Target, a Cro/C1-type helix-turn-helix DNA-binding domain-containing protein from Eubacteriales: MKAYEVIKKYIDDNGIKYSHVADSIGMPRELLRRSLEGTRALKADEFIKICTVLSLDLDKFDQEQEKASA

Starting binder, a nanobody: QVQLVESGGGLVQAGGSLRLSCAASGRTSNIKITGWFRQAPGKERDIVAAIRSDRPSTYYADSVKGRFTISRDNAKNTVYLQMNSLKPEDTAVYYCNAVYQEEGEIRFPDSWGQGTQVTVSS

The predicted pose of the binder on its target:
Amino acid sequence: MKAYEVIKKYIDDNGIKYSHVADSIGMPRELLRRSLEGTRALKADEFIKICTVLSLDLDKFDQEQEKASA
Amino acid sequence: QVQLVESGGGLVQAGGSLRLSCAASGRTSNIKITGWFRQAPGKERDIVAAIRSDRPSTYYADSVKGRFTISRDNAKNTVYLQMNSLKPEDTAVYYCNAVYQEEGEIRFPDSWGQGTQVTVSS
């Protein structure tokens, strides 16, 4: 799975609101939505903030054998 | 307040190694994740690797997996990036920065340090 798909799955599985995540990191809600739908690439600072808000184990991205979008 | 200072860059031949240091001072207990980023001329700043402060959970960009290792020395409040098997495409200015949590608010500083130049010659 790609990185944004790992994040989206975690949010959906835990019943977390997209608006809560966006507001917590100071990101416009529509930009977060587009990023989690794969129509917009997450910026490096957005990615690391989201991982912090969700308290994600960063190795989740390795377990999905995600190829980073560069 | 937390201050981060990058060091350890230089000129190396392809296949060589460097170790970068990100020394933290101040209220370092507020740091949640420390990341290494890089920016080549004309490109956006990209994440290279990240490490959580509370446990040995690490992230690597695909382009550096197996070659770079991020680690932390809590006694020195320093995060390292060990760069092995360096390639010319790794040439960039390398920056460290961190996500902080303070009074329930998560912040990523808008400001960046001067960075440390890494140049890999063929």

The site centres on the target's helix from Ala44 to Val53 and the following stretch from Ser55 to Glu64, with Asp23 to Gly26 alongside. It mixes hydrophobic residues, such as Phe47, Ile48 and Leu58, with charged ones, such as Lys49 and Asp57. The nanobody meets it with its three binding loops, CDR1 to CDR3, and part of its framework. Residues are numbered sequentially along each chain, not by an antibody scheme.

All structures and outcomes here are computed rather than measured, so every statement about binding is a prediction. Each round mutates the baseline, the best design so far.

## Round 1: Positions 58 and 108

What happens when the binder takes Thr58Tyr in CDR2 and Phe108Tyr in CDR3?

Result: Predicted binding is stronger, and both mutations enter the baseline. Binder Phe108 lies against target Asp45, Ile48 and Lys49, whereas Tyr108 meets Ser24, Thr52 and Val53 and forms a backbone-to-backbone hydrogen bond with Ser24. Binder position 58 stays at the fringe.

In the framework, binder Phe37 gains target Asp45 and Ile48, and binder Ile47 gains target Ala44. In CDR3, Ile106 loses target Thr52. The interface appears to settle differently, but neither mutation can take the credit alone.

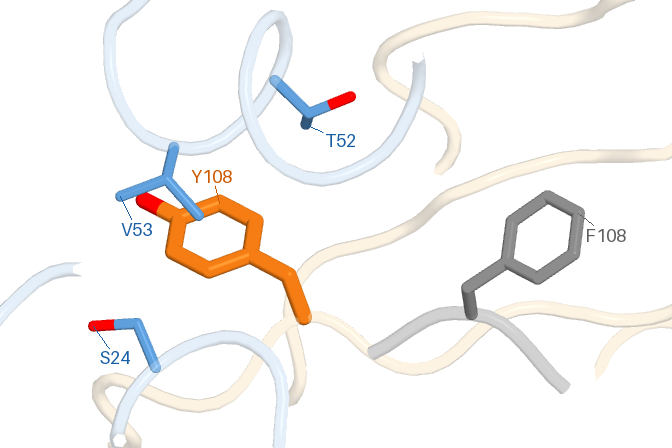
Phe108Tyr near target Ser24, Thr52 and Val53, with the old binder laid onto the new pose, the old side chain gray, the new one orange and target residues blue. Each close-up shows one of several predicted models, with close polar atoms joined by dashes; only those that persist from model to model count as bonds in the text.

## Round 2: Positions 52 and 59

How does the binder fare with Arg52Lys and Tyr59Trp, both in CDR2?

Result: It is predicted to bind worse, so the baseline stays. Binder Lys52 keeps arginine's hydrogen bond to the target's Leu56 backbone and its contact with Leu58, but loses Ser55. Binder Trp59 still meets target Leu58 and Phe61 but gives up Phe47. Binder Ile33 also loses target Cys51, and binder Arg55 its hydrogen bond to the target's Ser55 backbone. Preserving charge and aromatic character does not necessarily preserve fit.

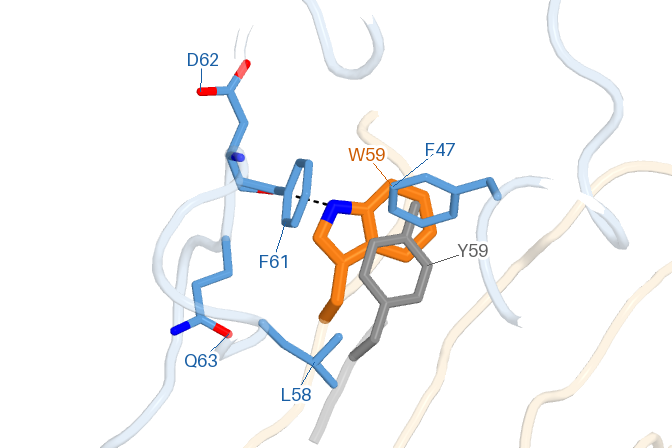
Tyr59Trp beside target Phe47, Leu58 and Phe61.

## Round 3: Position 52

What does Arg52Tyr do in the binder's CDR2?

Result: Predicted binding is far weaker, and the mutation is dropped. Binder Arg52 rests against target Ser55 and Leu58 and hydrogen-bonds to the Leu56 backbone. Tyrosine replaces a flexible, charged chain with a rigid, neutral ring. The variant cannot be placed reliably on the target, so its contacts are unknown.

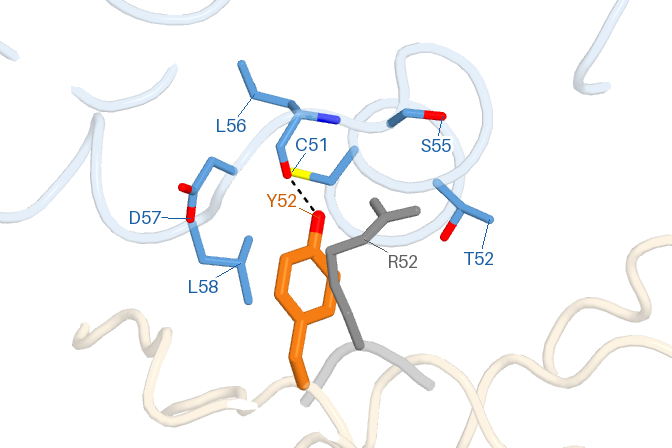
Arg52Tyr with target Cys51, Thr52 and Ser55 to Leu58.

## Round 4: Position 107

How does Arg107Met in the binder's CDR3 affect the prediction?

Result: The variant is predicted to bind much worse and is set aside. Binder Arg107 only grazes target Asp23 and Ser24, and no dependable bound arrangement emerges with methionine. Such light contact does not explain so large a loss, though the charge or an effect on loop shape might matter.

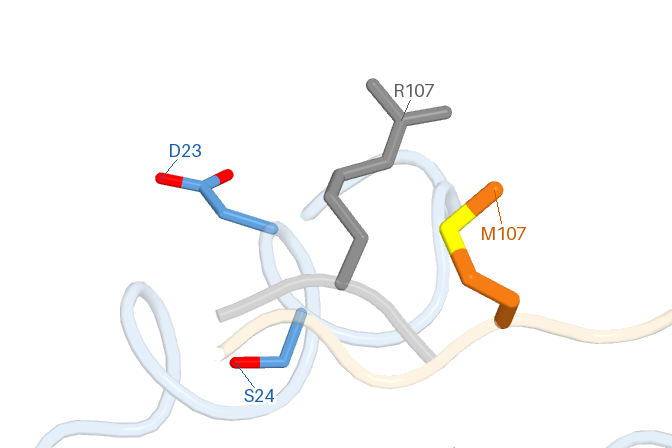
Arg107Met near target Asp23 and Ser24, with the variant laid onto the earlier design's pose.

## Round 5: Position 99

What follows from Val99Ile, which adds one carbon to the binder's CDR3?

Result: Predicted binding is much weaker, and the baseline keeps valine. Binder Val99 sits against Ile48, Lys49 and Thr52 on the target helix. There may be little room for a larger branched side chain, but the variant gives no trustworthy complex in which to check this.

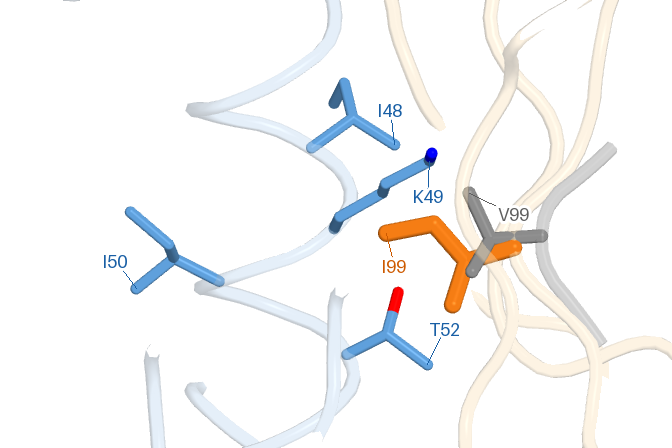
Val99Ile by target Ile48, Lys49 and Thr52, with the variant laid onto the earlier design's pose.

## Round 6: Position 32

What is the effect of Lys32Ser in the binder's CDR1?

Result: This design is predicted to bind worse and is not kept. Binder Lys32 leans on target Thr52, which the short serine scarcely reaches. Binder Ile33, Phe37 and Ile47 lose target Ile48, Asp45 and Ala44, respectively. Binder Ile106 gains target Thr52 and Val53, and binder Tyr108 gains target Asp45, apparently without making up the difference.

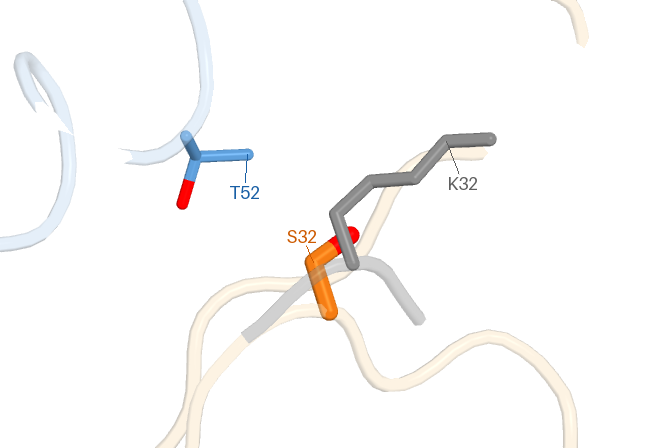
Lys32Ser next to target Thr52.

## Round 7: Position 58

Does Tyr58Phe in the binder's CDR2 change the prediction?

Result: Predicted binding is about the same, and tyrosine stays. Either ring makes only glancing contact with target Leu58 and Asp59, suggesting that the hydroxyl contributes little here.

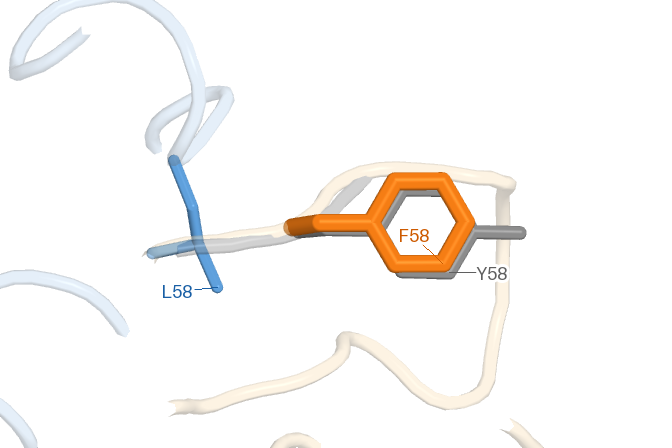
Tyr58Phe beside target Leu58.

## Round 8: Positions 52 and 55

How do Arg52Ser and Arg55Tyr act together in the binder's CDR2?

Result: The variant is predicted to bind far worse, and neither mutation is kept. In the baseline, binder Arg52 hydrogen-bonds to the target's Leu56 backbone, while binder Arg55 bonds to the target's Ser55 backbone and forms a salt bridge with Asp57. The variant has no reliable placement. Removing both positive charges beside an acidic residue is a plausible cause, but the mutations' shares cannot be separated.

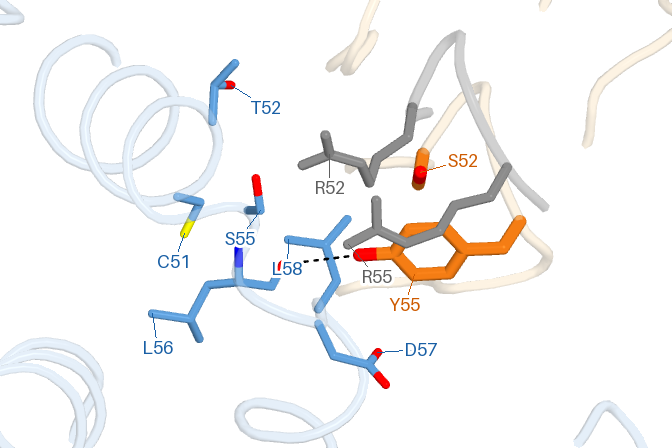
Arg52Ser and Arg55Tyr with target Cys51, Thr52 and Ser55 to Leu58.

## Round 9: Positions 32 and 99

What happens with Lys32Asp in the binder's CDR1 and Val99Met in its CDR3?

Result: Predicted binding is weaker, leaving the baseline as it is. Binder Asp32 still touches target Thr52, and binder Met99 retains valine's contacts with target Ile48, Lys49 and Thr52. Further off, binder Tyr108 loses target Thr52 and its backbone bond to Ser24, and binder Phe37 loses target Asp45. Binder Lys65 gains a hydrogen bond to target Gln65, and binder Ile106 reaches target Val53. The cost may therefore be indirect, and could come from either mutation.

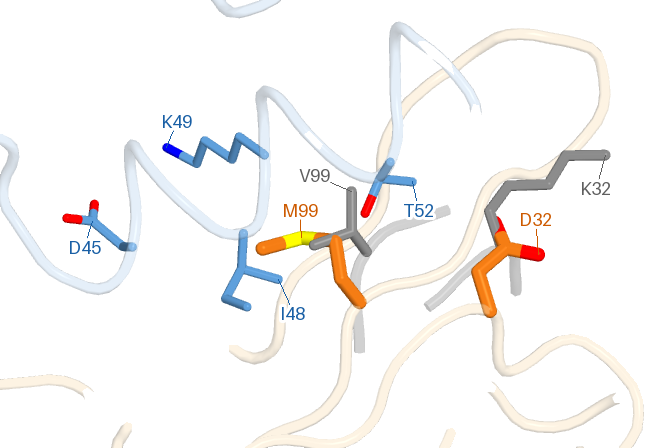
Lys32Asp and Val99Met with target Asp45, Ile48, Lys49 and Thr52.

## Round 10: Position 99

How does the binder respond to Val99Asn in CDR3?

Result: It is predicted to bind better and becomes the baseline. Where binder Val99 touches target Ile48, Lys49 and Thr52, asparagine keeps only Thr52. Binder Asp110 also loses contact with target Lys49. These losses do not explain the gain. A compact, neutral amide may suit this partly polar spot or favor a useful loop shape.

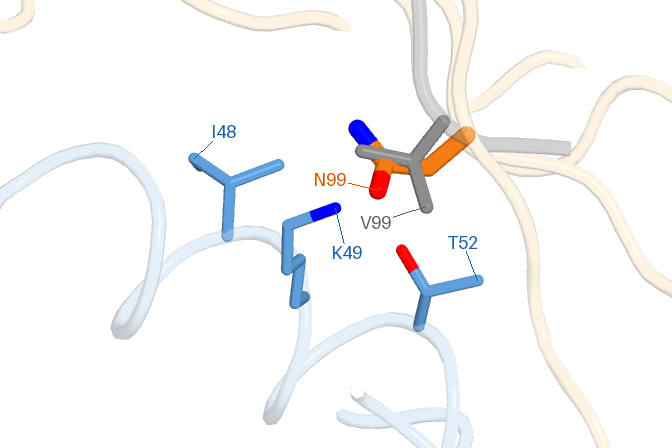
Val99Asn beside target Ile48, Lys49 and Thr52.

## Round 11: Positions 59 and 99

What comes of pairing Tyr59Thr in the binder's CDR2 with Asn99Asp in its CDR3?

Result: The pair weakens predicted binding and is discarded. Binder Tyr59 lies against target Phe47, Leu58 and Phe61 and hydrogen-bonds to Gln65. Threonine keeps only Leu58 and bonds to target Asp62 instead. Binder Asp99 adds a hydrogen bond to its contact with target Thr52.

Binder Tyr108 gains target Ile25 and Lys49 but loses its backbone bond to Ser24, and framework contacts with target Ala44 and Asp45 are lost. The new hydrogen bonds may not repay the missing aromatic contact, although the added charge could also contribute.

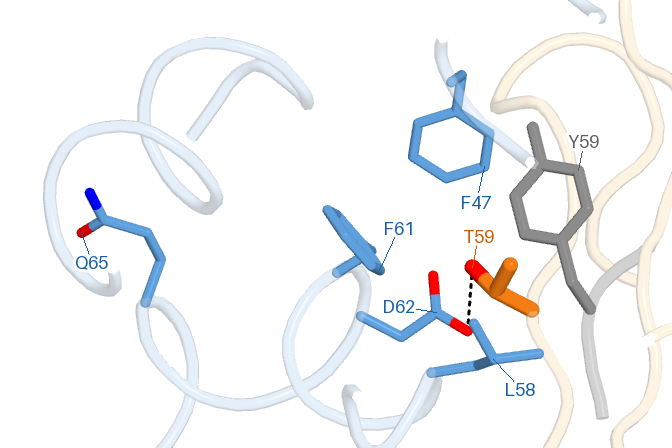
Tyr59Thr among target Phe47, Leu58, Phe61, Asp62 and Gln65.

## Round 12: Position 52

What does Arg52Tyr do now that the binder carries Asn99?

Result: Predicted binding is weaker, so arginine remains. Binder Tyr52 preserves the contacts with target Ser55 and Leu58 and the hydrogen bond to the Leu56 backbone. It also rests against Leu56 and bonds to the target's Cys51 backbone, while binder Lys32 gains hydrogen bonds to target Thr52 and Ser55. These additions do not account for the decline, which might reflect the loss of positive charge near target Asp57.

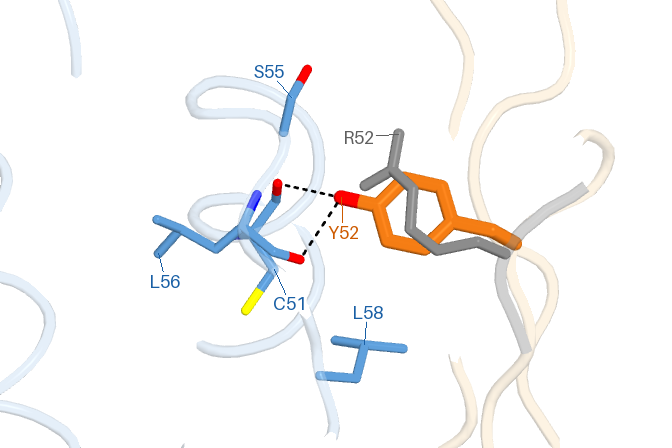
Arg52Tyr with target Cys51, Ser55, Leu56 and Leu58.

## Round 13: Position 33

How does Ile33Asn in the binder's CDR1 fare?

Result: The design is predicted to bind far worse and is dropped. Binder Ile33 nestles among target Ile48, Cys51, Thr52 and Leu58, a largely hydrophobic patch. An amide would probably shed water there without finding good hydrogen-bond partners, though the variant's complex is too uncertain to show this.

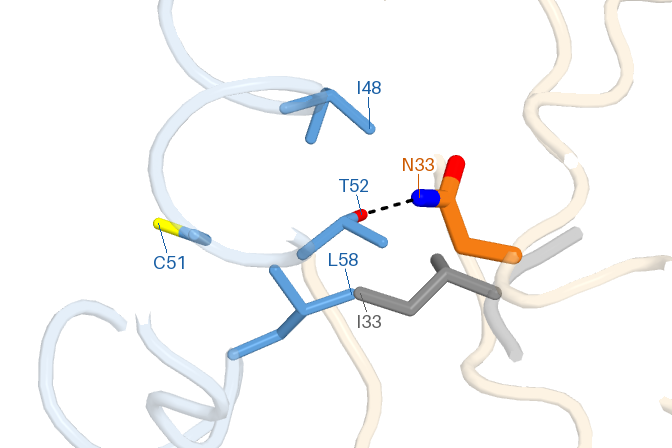
Ile33Asn facing target Ile48, Cys51, Thr52 and Leu58.

## Round 14: Position 108

What is the effect of Tyr108Ile in the binder's CDR3?

Result: Predicted binding is essentially unchanged, and the baseline keeps tyrosine. Binder Ile108 makes the same contacts with target Ser24, Thr52 and Val53, including the backbone bond to Ser24. Binder Arg107 picks up target Gly26. An aromatic ring seems unnecessary, which makes sense where the main chain supplies the hydrogen bond.

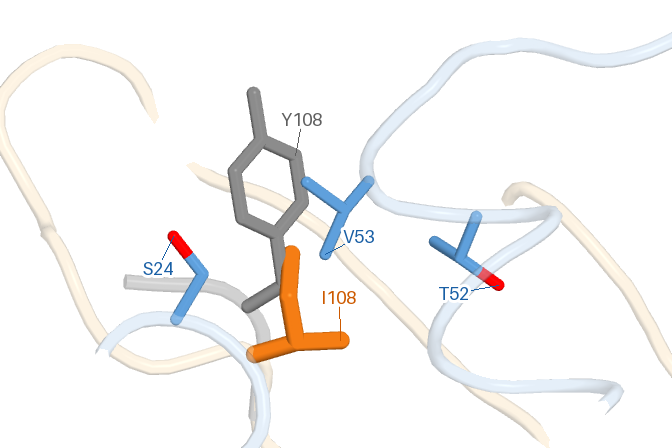
Tyr108Ile beside target Ser24, Thr52 and Val53.

## Round 15: Position 33

What happens when Ile33Tyr puts a ring into the binder's CDR1?

Result: Predicted binding is far weaker, and isoleucine stays. No credible bound structure emerges to compare with binder Ile33's seat among target Ile48, Cys51, Thr52 and Leu58. Tyrosine's long ring and polar tip may fit that space poorly.

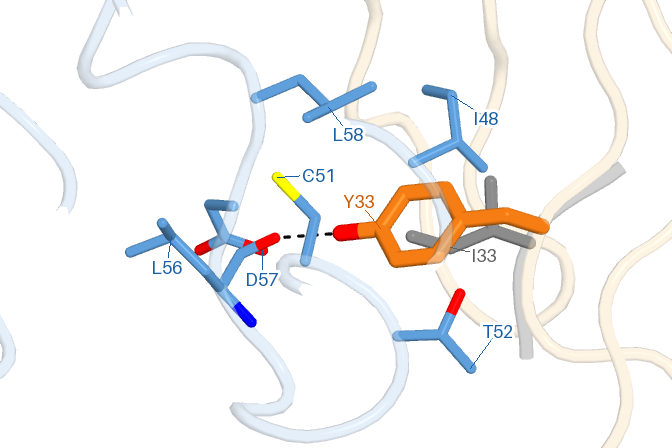
Ile33Tyr with target Ile48, Cys51, Thr52 and Leu56 to Leu58.

## Round 16: Position 33

How does Ile33Leu, a swap between isomers, affect the binder?

Result: It is predicted to bind worse, and the baseline holds. Binder Leu33 keeps target Ile48, Cys51 and Leu58 but loses Thr52, while binder Arg52 gains a hydrogen bond to target Ser55. Leucine costs less than asparagine or tyrosine, suggesting that this patch favors a medium-sized hydrophobic side chain and is also sensitive to where it branches.

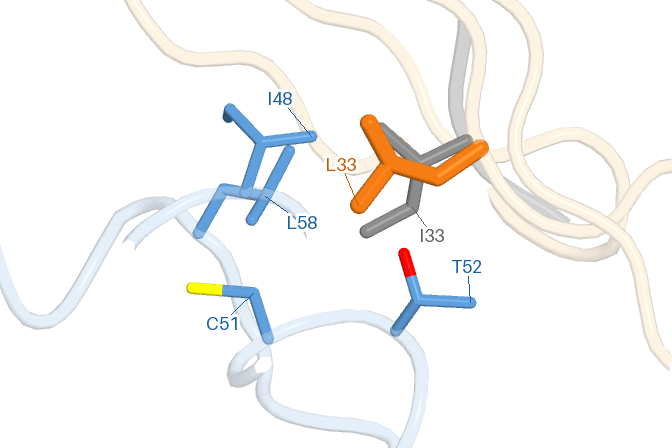
Ile33Leu among target Ile48, Cys51, Thr52 and Leu58.

## Round 17: Position 108

What follows when Tyr108Phe restores the binder's starting residue?

Result: The variant is predicted to bind about as well, and tyrosine is retained. Binder Phe108 keeps the backbone bond to target Ser24 and the contacts with Ser24, Thr52 and Val53. The arrangement first seen in round 1 therefore does not appear to need the hydroxyl in this baseline.

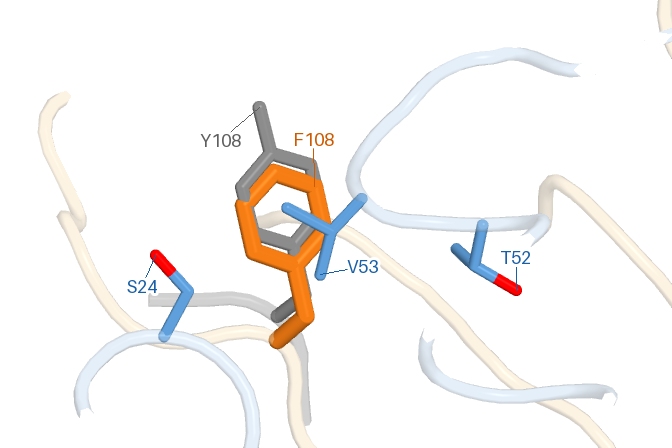
Tyr108Phe near target Ser24, Thr52 and Val53.

## Round 18: Position 106

Does Ile106Pro in the binder's CDR3 alter the prediction?

Result: Predicted binding is stronger, and proline joins the baseline. Binder Ile106 only brushes target Ser24, whereas Pro106 sits against target Ile25. Next door, binder Arg107 gains a backbone-to-backbone hydrogen bond with target Ser24. Proline restricts main-chain rotation, so it may hold the loop in a shape suited to this pairing.

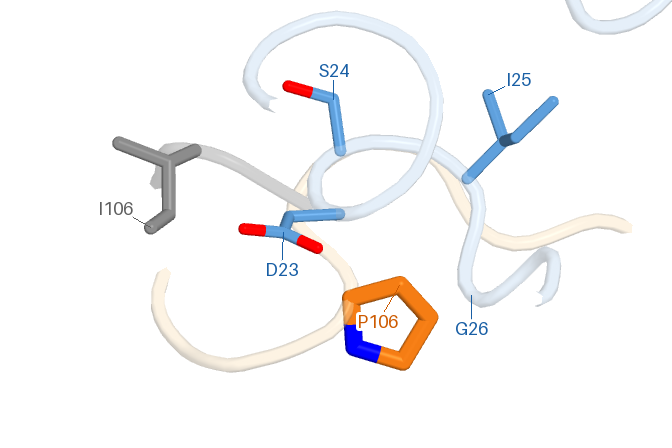
Ile106Pro by target Asp23 to Gly26, with the old binder laid onto the new pose.

## Round 19: Position 110

What does Asp110Ser do in the binder's CDR3?

Result: Predicted binding stays about level, and aspartate is kept. In this baseline, binder Asp110 forms a salt bridge with target Lys49, which serine hardly reaches. The bridge may bring little net benefit, since water competes for both charges.

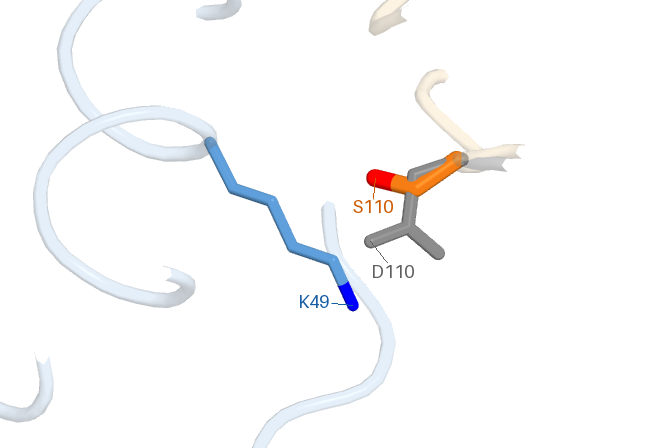
Asp110Ser next to target Lys49.

## The final design

The best design overall comes from round 18: QVQLVESGGGLVQAGGSLRLSCAASGRTSNIKITGWFRQAPGKERDIVAAIRSDRPSYYYADSVKGRFTISRDNAKNTVYLQMNSLKPEDTAVYYCNANYQEEGEPRYPDSWGQGTQVTVSS

It carries Thr58Tyr, Val99Asn, Ile106Pro and Phe108Tyr. It is predicted to bind far better than the starting nanobody, and its interface is modelled with confidence.

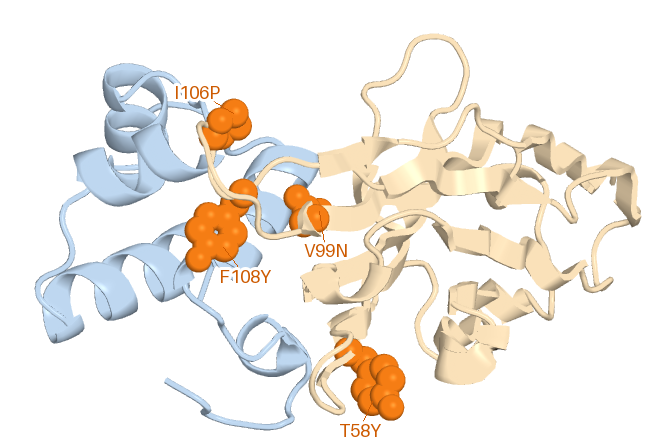
The whole final complex, with the target pale blue, the binder pale orange and the side chains that differ from the start as orange spheres.

## What this target wants from a binder

At the hydrophobic centre of the site, the predictions favor isoleucine at binder position 33, against target Ile48, Cys51, Thr52 and Leu58. Nearby, binder Lys32 is preferred to serine, and framework Phe37 and Ile47 cover the target helix around Ala44. Binder Tyr59 covers target Phe47, Leu58 and Phe61, though the case for tyrosine rests on paired mutations.

Along target Ser55 to Leu58, the predictions favor binder Arg52 and, less certainly, Arg55. Their long, positive side chains can reach the target's backbone and complement Asp57.

In the binder's CDR3, they favor a compact, neutral asparagine at 99, proline at 106 and arginine at 107, with the main chain of 107 and 108 bonded to target Ser24. There is freedom elsewhere in the binder: tyrosine, phenylalanine or isoleucine at 108, tyrosine or phenylalanine at 58, and aspartate or serine at 110.

The predictions argue most strongly against a polar or bulky residue at binder position 33, isoleucine at 99, methionine at 107 and removing both CDR2 arginines. They also caution against judging a mutation by its contacts alone, since Tyr52 adds contacts yet weakens predicted binding, while Asn99 gives some up and strengthens it.